# Mutations in a nanobody designed against Streptomyces thioredoxin

Target sequence: MSDSTPATPVVLDVWCELQCPDCHQALTDVHALRAKYGDRLDVRLRHFPLEKHKHAYAAAQAAEEAAAQGQDWPYIEAVLARTADLARTGEPLLVEVARELGLDAEEMDTALIDGRHMLIVDADQAEGKAIGVTGTPTYVIGDERLDGGKSQDGLRERIEEITDRLLAERG

Starting nanobody (VHH) sequence: QLQLVESGGGLVQAGGSMRLSCAASGTSGLYPGGWHRQAPGKQRELVAKIGEGTATYDDSVKGRFTISRDNTKNTVYLQMNSLKVEDTAVYYCAAVTPRNYRQVYWGQGTQVTVSS

Backbone model:
Amino acid sequence: MSDSTPATPVVLDVWCELQCPDCHQALTDVHALRAKYGDRLDVRLRHFPLEKHKHAYAAAQAAEEAAAQGQDWPYIEAVLARTADLARTGEPLLVEVARELGLDAEEMDTALIDGRHMLIVDADQAEGKAIGVTGTPTYVIGDERLDGGKSQDGLRERIEEITDRLLAERG
Amino acid sequence: QLQLVESGGGLVQAGGSMRLSCAASGTSGLYPGGWHRQAPGKQRELVAKIGEGTATYDDSVKGRFTISRDNTKNTVYLQMNSLKVEDTAVYYCAAVTPRNYRQVYWGQGTQVTVSS
């Protein structure tokens, strides 16, 4: 009898950027999915900064720095809760959120200046474009891409259907 | 083994030219894509990066530097023309792993010294 399987989790990529209000709204589904599946579902934020959102690129870099300091999702969620403030204030807000969360805010400021995370953000954006992502949020799971920007009715249920199928296929 | 092999660099007179190259070993999984530099007493900063056929440059080097990538050799190049004393710095190649769980890897750094 196996009571522990080190099976590879199902991956849900959420193509997002942190100035996007629809990505903030998506957090409800992300939380519900993570609570339902635990470590059987790996929900990843994939960077897709939209050109129309002036500070999205810097915010993506800030999310990578927060992850390097040990806090990815708490940082992402804190910035997403303040998309209007981010649009008005820009990088100072990104540094202040890091301070509020107890991260090294001076290192955050340095990371935004020296560009240490730019290539990671660029690589995500390039991959998103190659697989057909054109807006945020966009969900990719298995072979399916689900657009979440205009309406999210039934979207979580569809993600759950796909997740359940993929988990059953892995046995 | 070194995951990134940087070459080029050294001493050059102002107004001169120099080419840096950065190759990832075939087994590394790295994709070189950018150059950053650190001048004495300053923070490291972006010089140039290249993605899906699009290059981006710091304003201080636009029109003088050209970044390019040879995908068959997994190598990125930085052609530096019309060099100025202010370009004196250690130049670092930046590369990423492809796909999930991306990380940035830095070269060891290459000194470029521009004399007046």
């Amino acid at each position: 009898m196996s009571d522990s399987t080190p099976a590879t989790p199902v991956v849900l990529d959420v193509w997002c950027e942190l100035q996007c209000p629809d990505c903030h709204q998506a957090l409800t589904d992300v939380h519900a999915l993570r609570a339902k599946y635990g470590d059987r579902l790996d929900v990843r934020l994939r960077h897709f900064p939209l050109e129309k959102h002036k500070h999205a690129y810097a915010a993506a870099q800030a999310a990578e720095e927060a992850a390097a300091q040990g806090q990815d999702w708490p940082y992402i969620e804190a910035v997403l809760a303040r998309t209007a403030d981010l649009a008005r204030t820009g990088e100072p807000l990104l540094v202040e959120v890091a301070r509020e969360l107890g991260l090294d805010a001076e290192e955050m400021d340095t990371a935004l200046i020296d560009g240490r995370h730019m290539l990671i953000v660029d690589a995500d954006q390039a991959e998103g474009k190659a697989i057909g992502v054109t807006g945020t949020p966009t969900y990719v799971i298995g072979d399916e891409r689900l657009d979440g920007g205009k309406s999210q009715d039934g979207l979580r249920e569809r993600i759950e259907e796909i997740t359940d199928r993929l988990l059953a296929e892995r046995g | 083994q070194l995951q990134l092999v940087e070459s080029g660099g050294g001493l050059v007179q102002a107004g001169g030219s120099m080419r840096l190259s950065c190759a990832a070993s075939g087994t590394s999984g790295l994709y070189p894509g950018g150059w950053h530099r650190q001048a004495p007493g300053k923070q490291r900063e972006l010089v140039a990066k290249i993605g899906e056929g699009t290059a981006t440059y710091d304003d201080s080097v636009k029109g003088r530097f050209t970044i390019s990538r040879d995908n068959t050799k997994n190598t990125v190049y930085l052609q530096m023309n019309s060099l100025k004393v202010e370009d004196t710095a250690v130049y670092y190649c930046a590369a990423v792993t492809p796909r999930n769980y991306r990380q940035v890897y830095w070269g060891q750094g290459t000194q470029v010294t521009v004399s007046s």

The site on this Streptomyces thioredoxin is mostly helical. Target residues M118, L119, I120 and A123 form a hydrophobic patch bordered by the acidic D114, D122, D124 and E127. The starting binder meets it with CDR2, CDR3 and framework residues H36, L46 and W106. Numbering is sequential along each chain and follows no antibody scheme.

All structures and outcomes here are computed predictions, with no experimental measurement behind them. Each variant is compared with its parent, the best design up to that point.

## G34→Y

Binder G34, in CDR1, only grazes target L119. Tyrosine here is predicted to be strongly deleterious. The variant cannot be placed reliably on the target, possibly because an aromatic ring does not fit where glycine has no side chain.

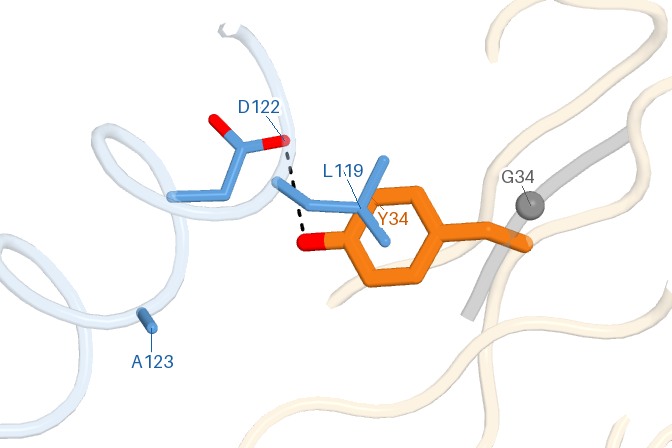
G34→Y near target L119, D122 and A123, with the old residue in gray, the new one in orange and target residues in blue. Only one of the repeated predictions is pictured each time, with dashes for its possible hydrogen bonds; the description keeps to bonds found in a majority of the models.

## K49→N and R102→Y

In CDR2, binder K49 forms a salt bridge with target D122, hydrogen-bonds to Y57 and lies against M118 and L119. In CDR3, R102 pairs with target D124 and E127, contacts I120 and A123, and hydrogen-bonds to the A123 backbone, although it sits near the like-charged target R46.

The double variant is far inferior by the score, and no dependable complex emerges. Removing two positive charges from an acidic site is a plausible cause, but their effects cannot be separated.

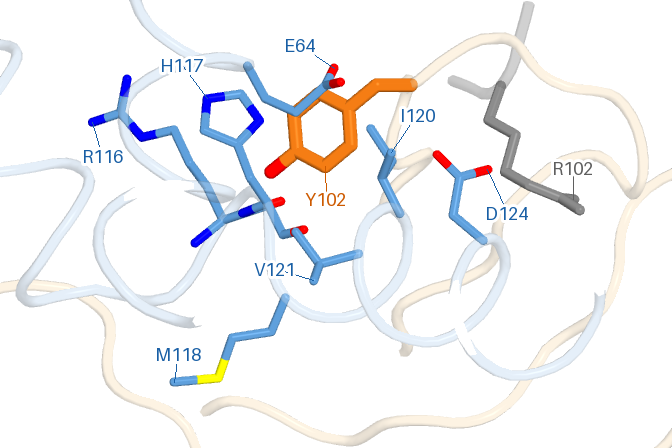
R102→Y, overlaid on the parent's pose, with target residues including E64, I120 and D124.

## V104→L

Binder V104, in CDR3, rests against target I120. Although conservative, the change to leucine is predicted to be highly deleterious. The binding mode becomes uncertain, which suggests that hydrophobicity is not enough and that valine's compact shape matters.

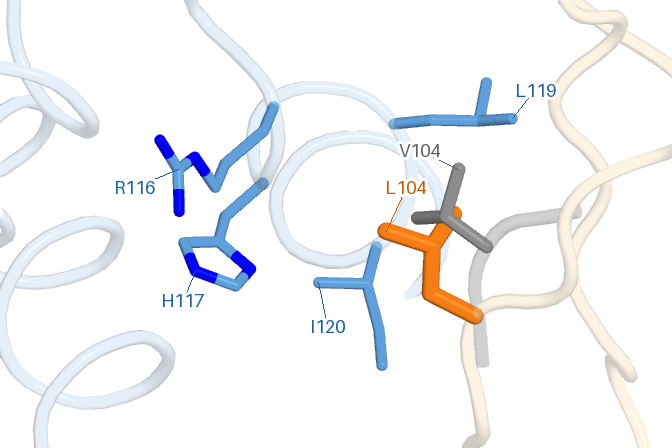
V104→L with target R116, H117, L119 and I120.

## K49→E and A95→V

This variant reverses the charge of binder K49, the partner of target D122, and enlarges A95, a CDR3 residue in marginal contact with target L119. By the score it is greatly inferior to the parent, and it has no well-defined pose. Glutamate would be expected to repel D122, though crowding by the valine may also contribute.

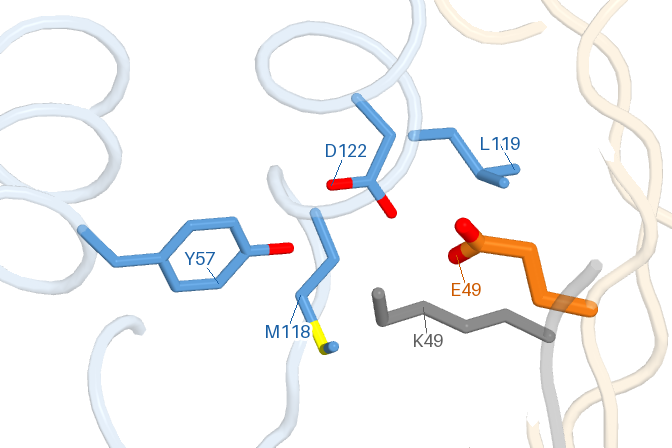
K49→E with target Y57, M118, L119 and D122.

## Y31→F

Binder Y31, in CDR1, has no persistent contact with the target, and phenylalanine removes only its hydroxyl group. The variant is superior by the score and becomes the parent. F31 makes no stable contact either, so the contacts do not explain the gain.

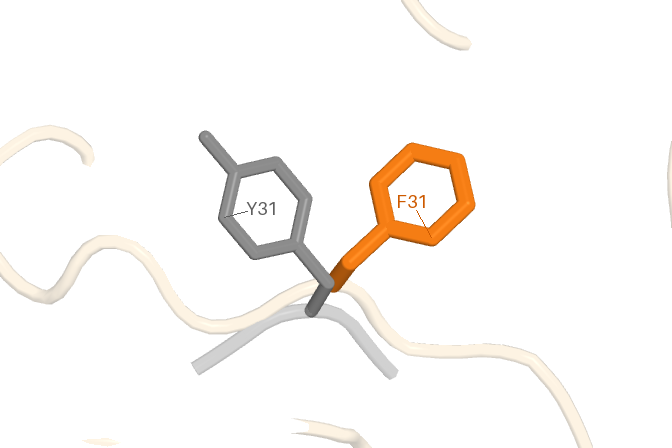
Y31→F, with no target residue near enough to be drawn.

## G34→N and A94→R

Binder G34 and the CDR3 residue A94 are both small, and both just brush target L119. Enlarging them together is predicted to be strongly deleterious. The nanobody adopts a different pose, in which N34 and R94 still hardly reach L119. The parent's arrangement may lack room for larger polar groups beside this leucine.

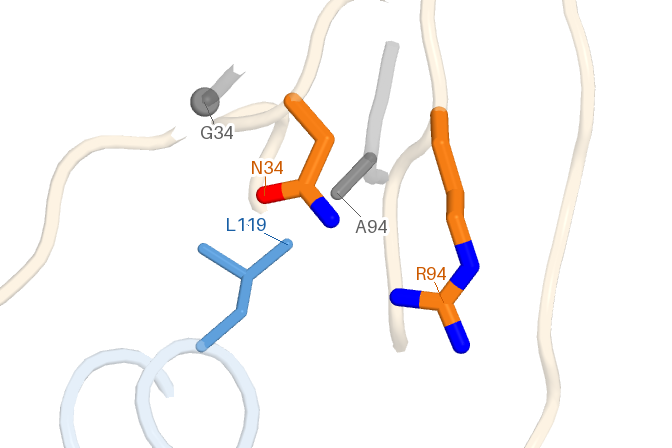
G34→N and A94→R with target L119.

## A94→R and R102→Y

Arginine is introduced at binder A94, on the fringe of target L119, and removed from position 102, where it contacts target I120 and A123 and bridges to D124 and E127. The result is far inferior by the score. No reliable pose is found. Net charge is unchanged, so the location of the charge, or the bulk that comes with it, probably matters.

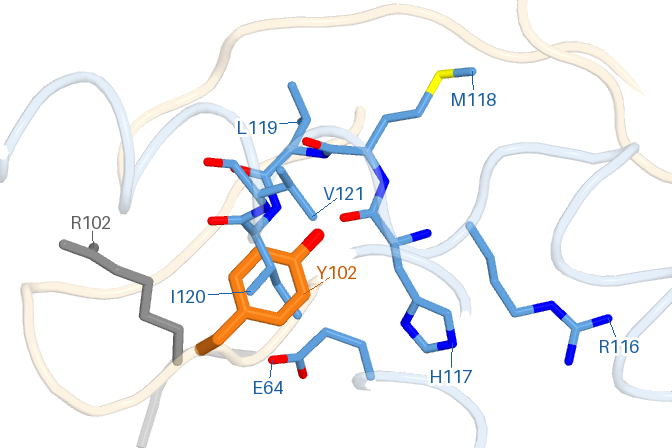
R102→Y, overlaid on the parent's pose, with target residues including E64, L119 and I120.

## G33→S and Y101→L

Binder G33, in CDR1, lightly touches target L119, while Y101, in CDR3, hydrogen-bonds to target D42 in this parent. The pair of mutations is predicted to be deleterious.

S33 now sits against L119, but L101 finds no lasting partner. Binder V96 loses target I120, and R102 gains a salt bridge to target E64 while giving up A123 and E127. These CDR3 losses may outweigh the new contacts, though neither mutation can be singled out.

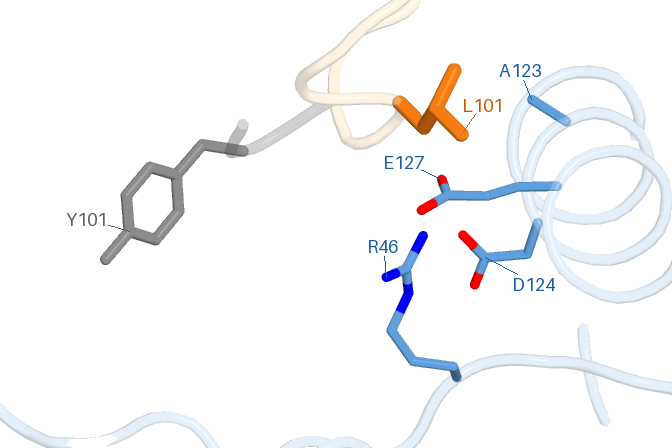
Y101→L, with the parent overlaid on the variant's pose, near target R46, A123, D124 and E127.

## A94→G and R102→L

Binder A94, at the edge of target L119, loses its methyl group, and R102, the partner of target D124 and E127, becomes leucine. This combination is much inferior by the score and leaves the pose unresolved. Leucine might preserve nonpolar contact with target I120 but cannot form salt bridges, and glycine may loosen the base of CDR3.

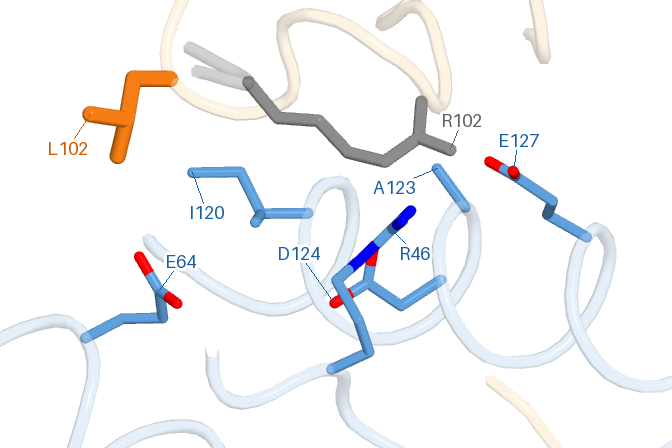
R102→L with target residues including I120, A123, D124 and E127.

## V96→T

Binder V96, in CDR3, lies against target I120. Threonine, similar in shape but with a hydroxyl in place of a methyl, is predicted to be severely deleterious. The nanobody no longer docks convincingly. A likely reason is the cost of burying a polar group against the hydrophobic patch.

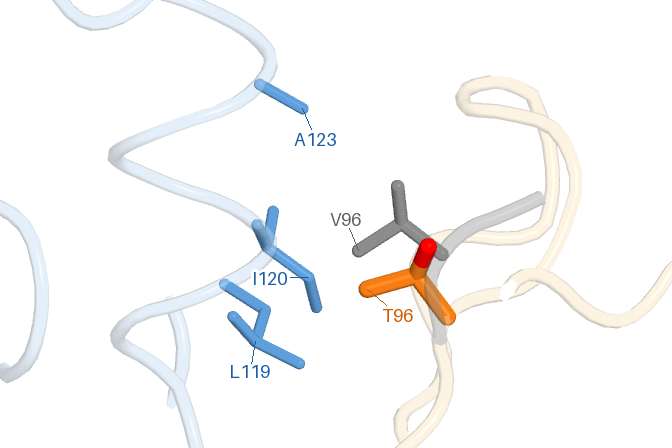
V96→T with target L119, I120 and A123.

## V104→Y

An aromatic ring replaces binder V104 where it meets target I120. The variant is far inferior by the score, and its placement is uncertain. Together with V104→L, this points to a space that accommodates valine but little more.

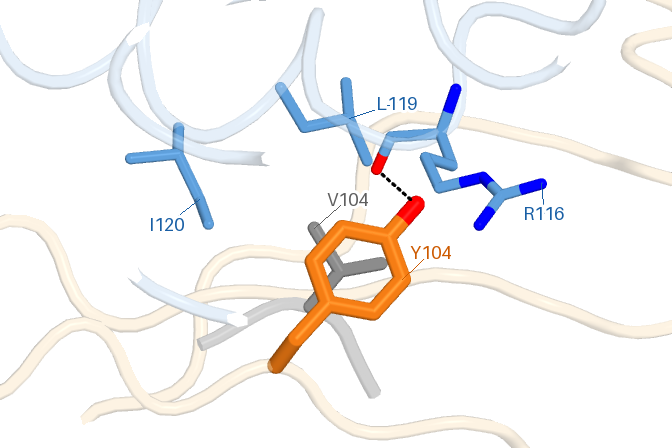
V104→Y with target R116, L119 and I120.

## R99→Y

In the parent, binder R99 of CDR3 lies along target E127 and forms a salt bridge with it. Tyrosine at this position is inferior by the score. Y99 keeps no regular contact and binder R102 loses target A123, although binder R44 now touches target D114. Loss of a charge pair at the acidic rim probably accounts for the decline.

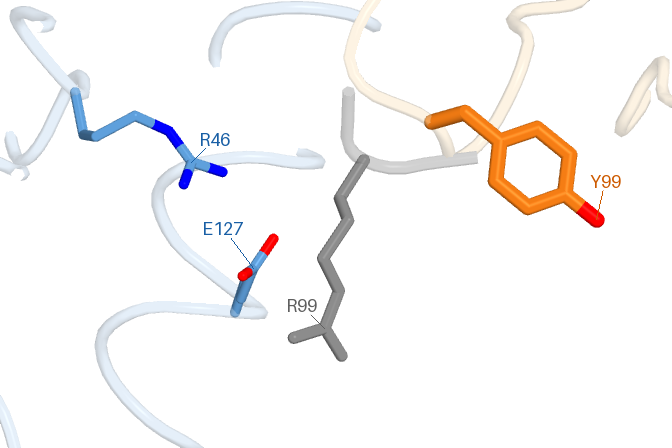
R99→Y with target R46 and E127.

## Y101→N

Binder Y101, which hydrogen-bonds to target D42, is here mutated alone. The change is predicted to be neutral, and the parent is retained. N101 has no consistent contact, while binder K49 gains target L119 and binder E52 loses target A126. The bond to D42 therefore appears dispensable in this parent.

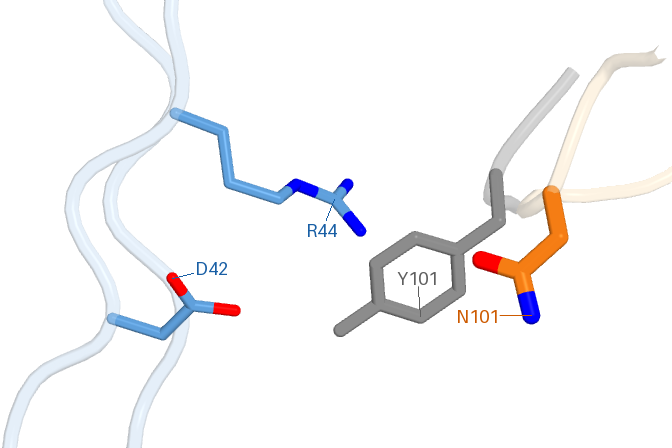
Y101→N with target D42 and R44.

## P32→V and G33→V

Two adjacent CDR1 residues become valine: binder P32, which has no sustained target contact, and G33, which skims target L119. Together the mutations are predicted to be beneficial, and both are carried forward.

V32 settles against target L119, D122 and A123, whereas V33 remains at the margin of L119. Binder F31 now reaches target A123 and A126. Binder K49 exchanges its contact with target M118 for L119, and framework H36 releases target D114 and G115. The gain plausibly comes from CDR1 covering more of the helix with nonpolar side chains. V32 makes more direct contact than V33, but replacing either proline or glycine could reshape the loop.

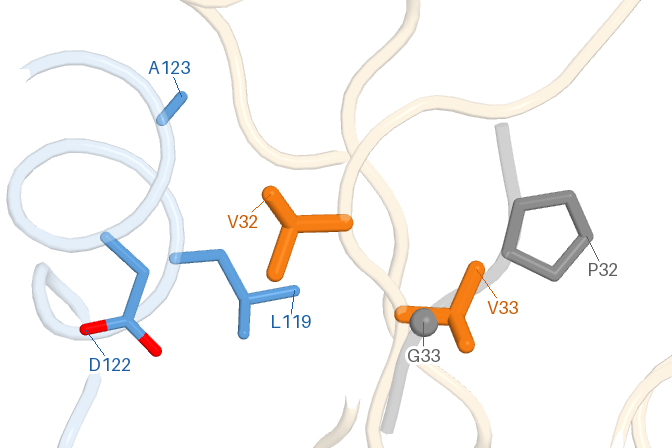
P32→V and G33→V, with the parent overlaid on the variant's pose, near target L119, D122 and A123.

## V33→L and K49→Y

Binder V33 makes only glancing contact with target L119, while K49 touches L119, hydrogen-bonds to target Y57 and pairs with D122. Replacing both gives a variant that is greatly inferior by the score. It has no trustworthy pose, perhaps because the salt bridge is lost, because two larger side chains crowd L119, or both.

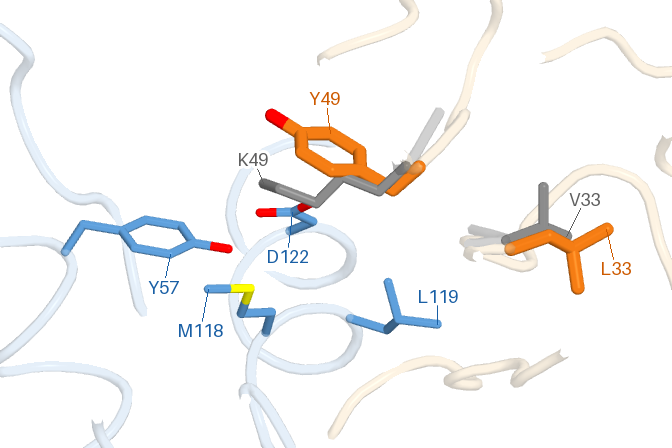
V33→L and K49→Y, overlaid on the parent's pose, with target Y57, M118, L119 and D122.

## K49→V

Binder K49, which engages target Y57, L119 and D122, is now replaced on its own. Valine is predicted to be strongly deleterious, and no clear binding mode remains. A short nonpolar side chain can make neither the salt bridge nor the hydrogen bond, so lysine's reach and charge both seem important. This agrees with the paired variants carrying asparagine, glutamate or tyrosine here.

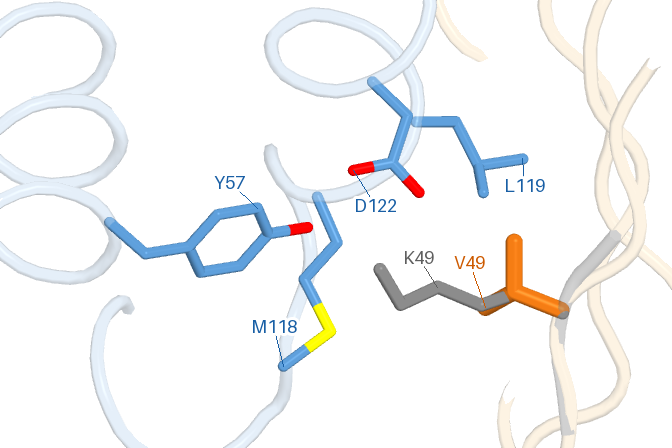
K49→V, overlaid on the parent's pose, with target Y57, M118, L119 and D122.

## The design with Y31→F, P32→V and G33→V

The best design carries these three CDR1 mutations. It is far superior to the starting nanobody by the score, and its interface is modelled with confidence.

Final sequence: QLQLVESGGGLVQAGGSMRLSCAASGTSGLFVVGWHRQAPGKQRELVAKIGEGTATYDDSVKGRFTISRDNTKNTVYLQMNSLKVEDTAVYYCAAVTPRNYRQVYWGQGTQVTVSS

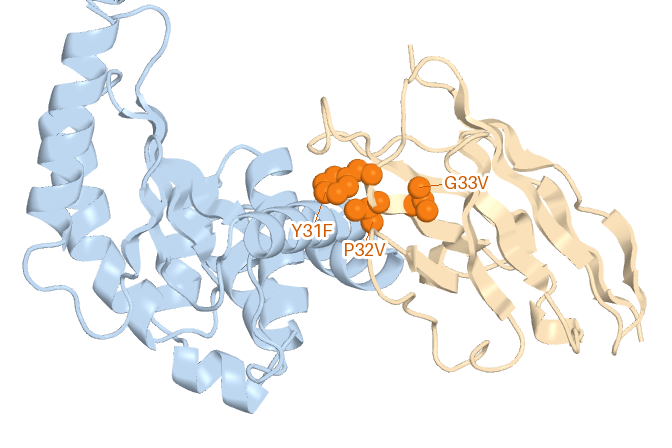
The whole final complex, with the target in pale blue, the binder in pale orange and the side chains from Y31→F, P32→V and G33→V as orange spheres.

The predictions favor close nonpolar packing on the target's helical patch. Binder V96 and V104 cover target L119, with V104 also meeting I120. In CDR1, F31 and V32 extend this surface to target A123 and A126. Valine suits the central positions, and phenylalanine is preferred to tyrosine at 31.

Around the patch, the predictions favor long, positively charged side chains facing the target's acids. The clearest case is binder K49, paired with target D122 and Y57. Arginine is also preferred to tyrosine at binder position 99. Binder R102 bridges to target E64 and D124 in the final model and seems worth keeping, although it is only mutated alongside other residues. Binder Y101 hydrogen-bonds to target R46, D124 and E127 in that model, but its neutral replacement in an earlier parent leaves its importance open.

The predictions argue against removing these positive charges, placing a polar group at binder position 96, or enlarging positions 34 and 104. Arginine at binder position 94 also looks unfavorable, though that evidence comes only from paired mutations.